A binder for this site on cingulin from Streptococcus has to cover a greasy patch with a polar rim. The target's helices expose phenylalanine, methionine and isoleucine, with acids and amides close by. Burying the first group is usually favorable, but burying the second costs energy unless new hydrogen bonds replace those made with water.

The target sequence, possibly one domain of the protein, is: MGKLDSNEDKLSNSKRDLEKLEDDYHHKTMAISNKFFELEDKRTEFETMLQETYEATSYNLRQDENINEESFMTMNHIIDAFQSDFDTEYTKEKRRLTALEEETNQKYSKKRQLLEEKIDHLMSERRDYGNPW

The starting design, a 63-residue, three-helix minibinder, is: MSPEEANAFIDLLLDLWEEAKKGGGPLSPEMRELLRKAKEESPPDATPAEIITKAVKSKADSS

Predicted structure:
Amino acid sequence: MGKLDSNEDKLSNSKRDLEKLEDDYHHKTMAISNKFFELEDKRTEFETMLQETYEATSYNLRQDENINEESFMTMNHIIDAFQSDFDTEYTKEKRRLTALEEETNQKYSKKRQLLEEKIDHLMSERRDYGNPW
Amino acid sequence: MSPEEANAFIDLLLDLWEEAKKGGGPLSPEMRELLRKAKEESPPDATPAEIITKAVKSKADSS
Repeated sequence: MGKLDSNEDKLSNSKRDLEKLEDDYHHKTMAISNKFFELEDKRTEFETMLQETYEATSYNLRQDENINEESFMTMNHIIDAFQSDFDTEYTKEKRRLTALEEETNQKYSKKRQLLEEKIDHLMSERRDYGNPW
Repeated sequence: MSPEEANAFIDLLLDLWEEAKKGGGPLSPEMRELLRKAKEESPPDATPAEIITKAVKSKADSS
């Protein structure tokens, strides 16, 4: 295989690699976006359910004539603990997704730059081969 | 999100508390044990409100 034919094969492969890089980046960013939406949906669901649980528990306690203010304080402590635990896990996951998004963007920019430089080099080399003069 | 998925998410948090009852967490060991007993003494389909109500009433009765 001549050098011009080998150069054309490398150029064609590099252009395909760039297309694959763009497709992979799109899929990764869409997946990360979907995970952000899922996280926010879980947060909304949890907040709704915790409020409903608080209201239902409060109603149950009010129906018992032997329940006192300490019982409501105990309920509040439990509800606050669930909120605190959820807030901790939510913050951890949000930070993880943010870091993943930043890493994905940085890796893409670097890989794209390297591929564009490779293609530019091969294009320049092809001109030298295609013009023996 | 369906009510079933929402209840499963809450059950996951309660199970997380069961796993962490020997470690740290926002609830005191006493409160974790009250919730554990209330969940154990509750039907499988008990709501979080029913479990918490049972735990709070159990604490009041032990006074």

All structures and binding changes here come from computer predictions, not laboratory measurements. Each trial mutates the baseline, the best design so far, and its mutations are carried forward only if the result is better.

The first trial is N7D+F9Y+I52L+V56A. The binder's N7 has no steady contact, F9 rests on target F46 and F86, I52 on target T57, I78 and F82, and V56 on target L61, S71, T74 and M75. The modelled interface deteriorates sharply, leaving no reliable pose. Three packing residues change together, so the cause is uncertain, though alanine probably fills too little of valine's space.

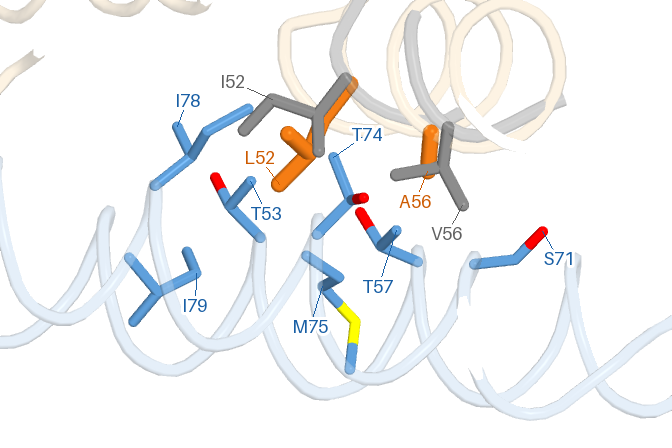
I52L and V56A near target T57, S71, M75 and I78, with old side chains in gray, new ones in orange and target residues in blue. The close-ups each come from a single predicted structure, whose polar contacts are dashed; the text follows the consensus of the predictions, so the two can differ.

Next comes I10F+A60Q. In the binder, I10 lies against target M49, while A60 only grazes target S71. The modelled interface improves, making this the baseline. F10 packs on target F82, and Q60 hydrogen-bonds to target S71 and the backbone of N66 and N68, while resting against I67 and N68. Glutamine's reach and amide seem well suited to this loop's backbone, although the new aromatic pairing may share the credit.

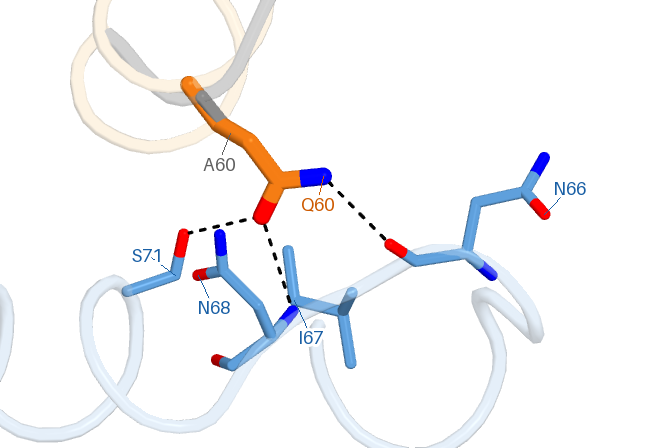
A60Q beside target N66, I67, N68 and S71.

In L13V+L16M+K21I+K57R, the binder's L13 starts on target F46 and F82, L16 on target E89, and K21 on nothing steady. Binder K57 touches target L61 and forms a salt bridge with D64. Here the modelled interface deteriorates. R57 keeps the bridge and bonds to the backbone of target N60 but leaves L61, and binder Q60 loses its hold on target I67 and N68. The bulkier arginine may disturb its neighbor's fit.

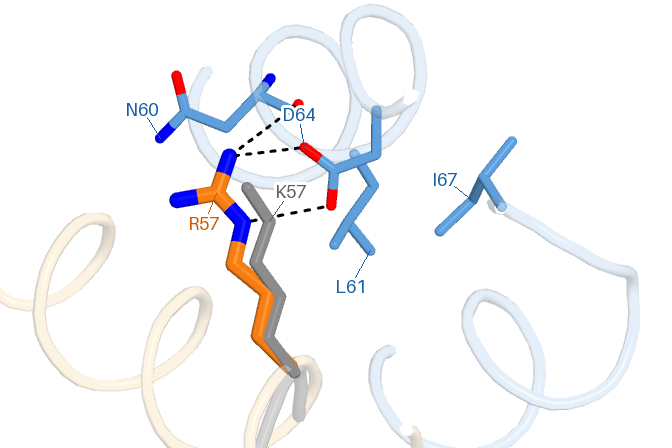
K57R among target N60, L61, D64 and I67.

The fourth trial, L16A+K21H+M31S+I52Y, changes the binder's free K21 along with its contacts to target E89 (L16), T74 and I78 (M31), and T57, I78 and F82 (I52). The modelled interface deteriorates badly, and no pose can be trusted. Tyrosine may be too large for the isoleucine's slot, while serine offers little nonpolar cover.

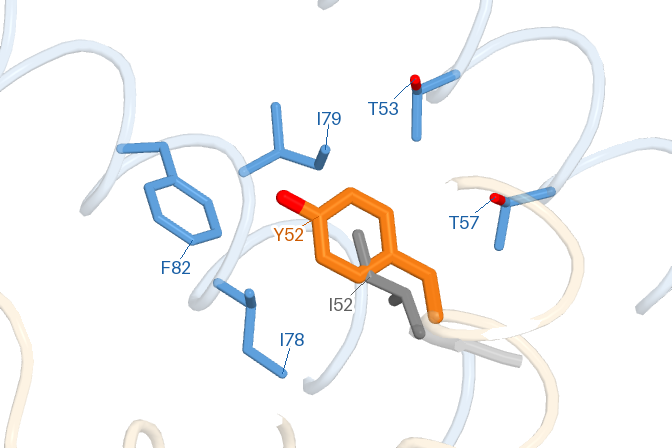
I52Y near target T57, I78 and F82.

With F10Y+L13A+A20S+K59E, the affected contacts are binder F10 on target F82 and binder L13 on target F46 and F82. Binder A20 has no steady partner, and K59 brushes target E70 and T74. The modelled interface deteriorates. E59 gains a hydrogen bond to target T74, but A13 reaches only F82 and Y10 has no lasting contact. Thinner packing around the target's phenylalanines plausibly outweighs the new bond.

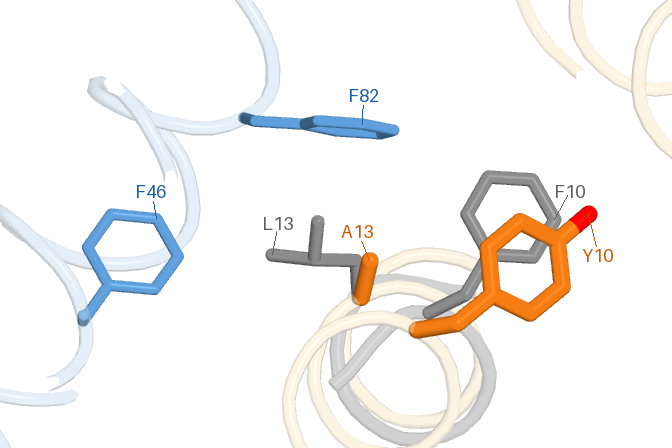
L13A and F10Y opposite target F46 and F82.

F9I+I52V alters binder F9, now on target F46 and M49, and binder I52, on target T57, I78 and F82. The modelled interface holds about steady, so the baseline stays. I9 keeps both partners and adds target E45. V52 gives up F82, while binder P48 and K57 pick up contacts. Smaller branched side chains appear adequate at both positions.

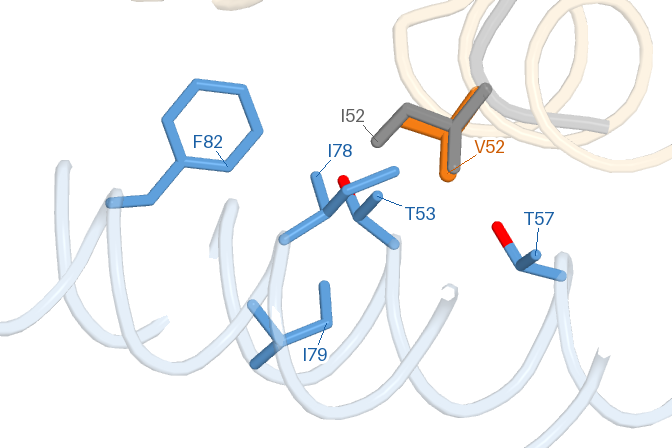
I52V near target T57, I78 and F82.

F9I+M31L pairs the same replacement of the ring on target F46 and M49 with a change to binder M31, which covers target T74 and I78. The modelled interface is essentially unchanged, and neither mutation is kept. I9 again adds target E45, whereas L31 merely skims target T74 and H77. Methionine's packing may be dispensable, or the two effects may cancel.

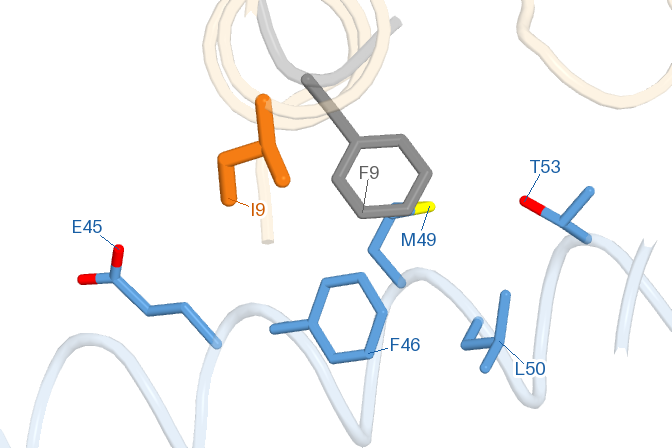
F9I beside target E45, F46 and M49.

The eighth trial is L13W+A49K. Binder L13 sits against target F46 and F82, and binder A49 against target A56 and T57. A large deterioration of the modelled interface follows, with no dependable pose. Both replacements are much bigger, so crowding at either spot is a reasonable guess.

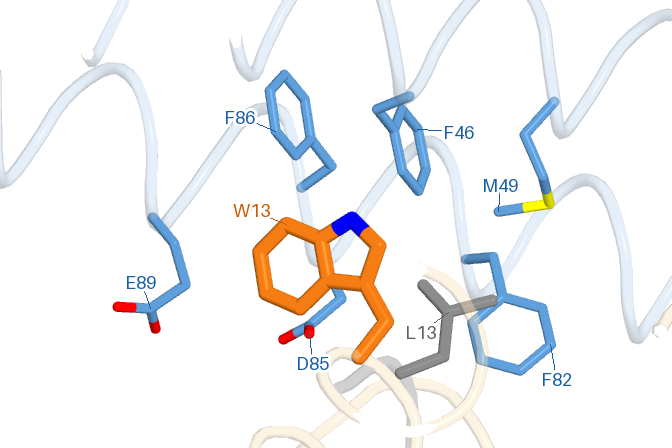
L13W near target F46, M49, F82 and F86.

Then comes L13Q+P26S+I52V+S58A. Binder L13 touches target F46 and F82, P26 touches target A81 and makes a backbone hydrogen bond to H77, I52 meets target T57, I78 and F82, and S58 is free. The modelled interface improves, and all four mutations enter the baseline. S26 stays on A81 and bonds to target D85 through both side chain and backbone. Q13 keeps only F82, V52 keeps T57 and I78, and A58 remains free. Serine is the likeliest contributor, since its hydroxyl and backbone NH can donate hydrogen bonds and proline has neither.

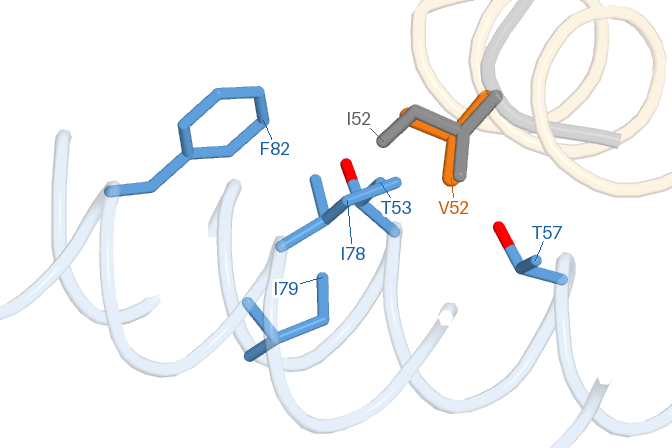
I52V with target T53, T57, I78 and F82.

E19R+S26T+V56R+Q60F replaces binder E19, which grazes target E89; S26, bonded to target D85; V56, on target L61, S71 and M75; and Q60, bonded to target N66, N68 and S71. The modelled interface deteriorates severely, with no credible pose. Arginine would put a bulky charge in a largely nonpolar spot, and phenylalanine cannot supply glutamine's hydrogen bonds.

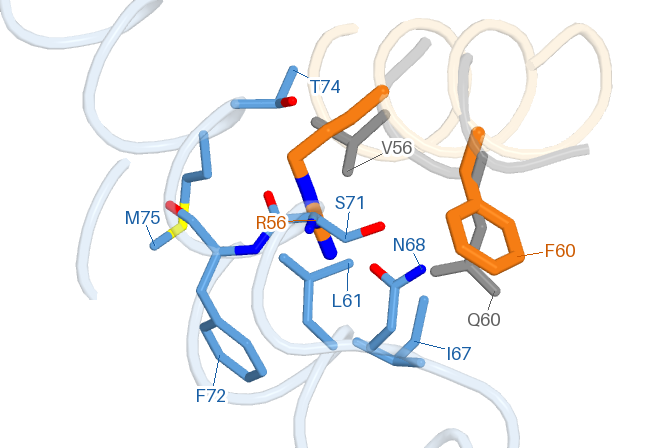
V56R and Q60F, laid onto the earlier design's pose, near target L61, I67, N68, S71 and M75.

In W17Y+P48Y+A49D+Q60N, binder W17 begins on target F82, P48 on target T53, A49 on target T53 and A56, and Q60 on the target's loop and S71. The modelled interface deteriorates greatly. Y17 only brushes target D85, Y48 stays on T53, and D49 adds packing on target T57 and a bond to target N60. The binder's new N60 bonds only to target N68. The shorter amide probably lacks reach, and partly burying aspartate may add to the cost.

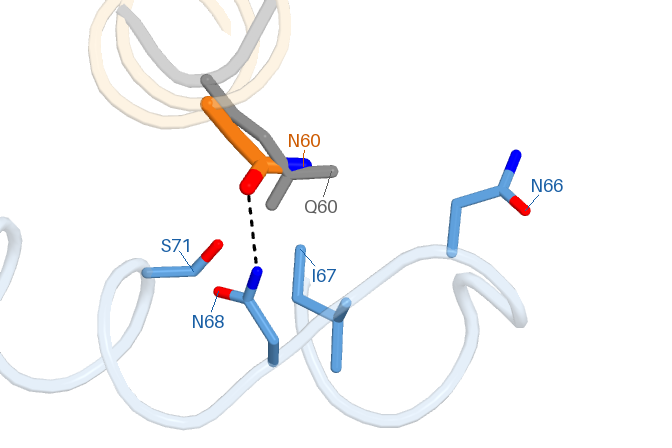
Q60N beside target N66, I67, N68 and S71.

The twelfth trial, S26N+A49T+V56L+Q60Y, changes the binder residues facing target D85, T53 and A56, L61 and M75, and the N66 loop, respectively. The modelled interface deteriorates so far that no pose is reliable. Every side chain grows, which suggests crowding without identifying where.

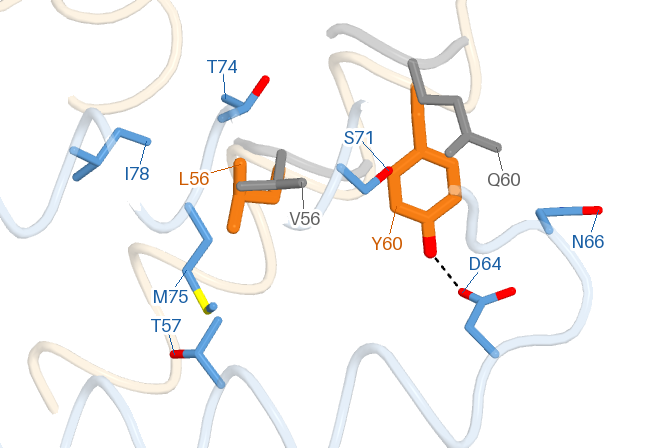
Q60Y and V56L near target D64, N66, S71, M75 and I78.

E19G+V56H takes away binder E19's faint touch on target E89 and replaces the valine against target L61, S71 and M75. The result is a steep deterioration of the modelled interface, without a convincing pose. A polar ring probably fits poorly in valine's place, though glycine could also loosen the binder's first helix.

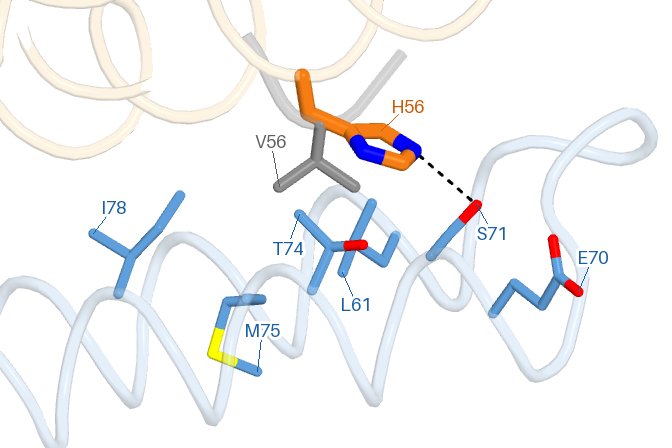
V56H among target L61, S71, T74 and M75.

Q13L+S26A+V52I+Q60A restores three starting residues and trims the serine. Beforehand, binder Q13 touches target F82, V52 touches target T57 and I78, and S26 and Q60 hydrogen-bond to target D85 and the N66 loop. The modelled interface deteriorates. L13 regains target F46 and I52 regains target F82, but A26 keeps only the backbone bond to D85, and A60 barely reaches target S71. The extra packing apparently cannot repay the lost hydrogen bonds.

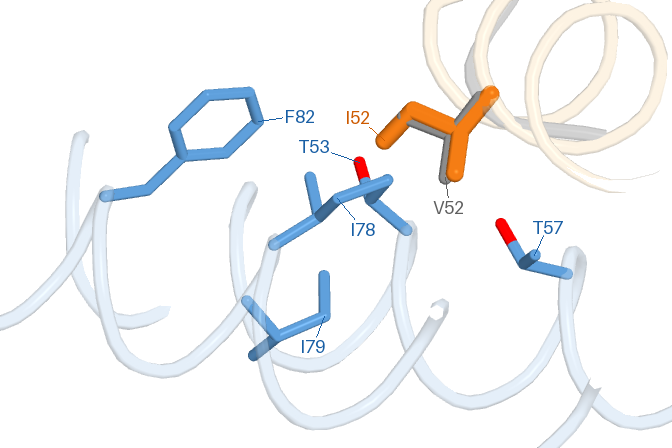
V52I near target T57, I78 and F82.

For F9H+S26L+A49N+Q60T, the old contacts are binder F9 with target F46 and M49, S26 with target A81 and D85, A49 with target T53 and A56, and Q60 with the target's loop and S71. The modelled interface deteriorates markedly. H9 bonds to target E45 but leaves F46, and N49 adds a backbone bond to target T57. L26 loses D85, and T60 retains only the bond to S71. The new bonds seem poor substitutes for those at binder positions 26 and 60.

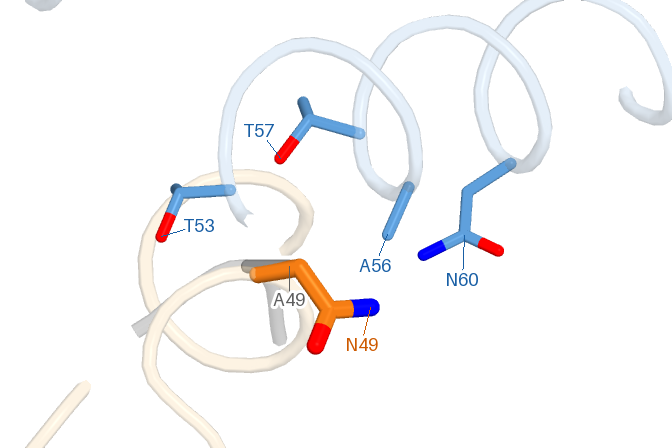
A49N beside target T53, A56, T57 and N60.

The sixteenth trial is F9I+W17Y, with binder F9 starting on target F46 and M49 and binder W17 on target F82. The modelled interface improves, and both mutations are kept. I9 adds target E45, while Y17 stays on F82 and hydrogen-bonds to target D85. Since F9I appeared in two neutral trials, tyrosine is the likelier cause, offering a ring to the phenylalanine and a hydroxyl to the acid. Its poor showing in the eleventh trial may reflect the mutations accompanying it there.

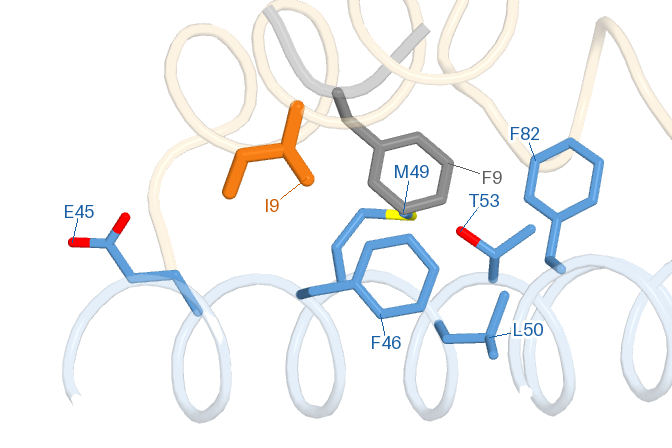
F9I near target E45, F46, M49 and F82.

This design is the overall best, carrying F9I+I10F+L13Q+W17Y+P26S+I52V+S58A+A60Q. Its modelled interface is confident and far better than the starting one.

Its sequence is: MSPEEANAIFDLQLDLYEEAKKGGGSLSPEMRELLRKAKEESPPDATPAEIVTKAVKAKQDSS

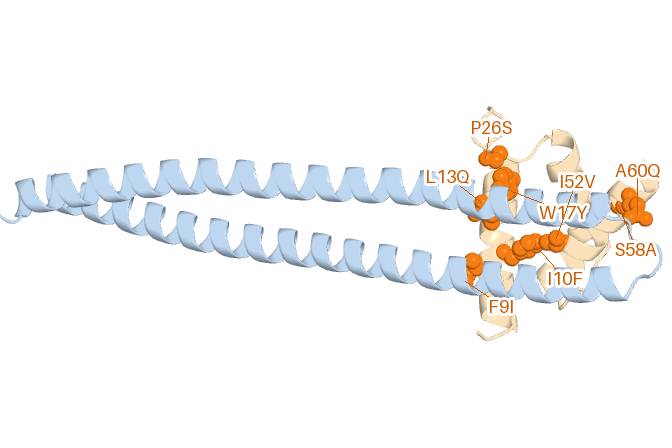
The final complex, with the target in pale blue, the binder in pale orange and side chains that differ from the start as orange spheres.

The predictions favor compact nonpolar packing flanked by well-placed hydrogen bonds. On the binder, I9 and F10 cover target F46, M49 and F82, while V52 and V56 fill the stretch around target T57, L61, M75 and I78. At the rim, binder S26 and Y17 offer hydroxyls to target D85, binder K57 pairs with target D64, and binder Q60 reaches the backbone of target N66 and N68.

The same predictions argue against enlarging binder A49, putting large aromatics at binder positions 13 or 52, or replacing binder S26, V56 or Q60. Every variant that does so deteriorates, though always with other mutations present, so these cautions are inferences. The target appears to reward side chains of the right size and reach more than added bulk.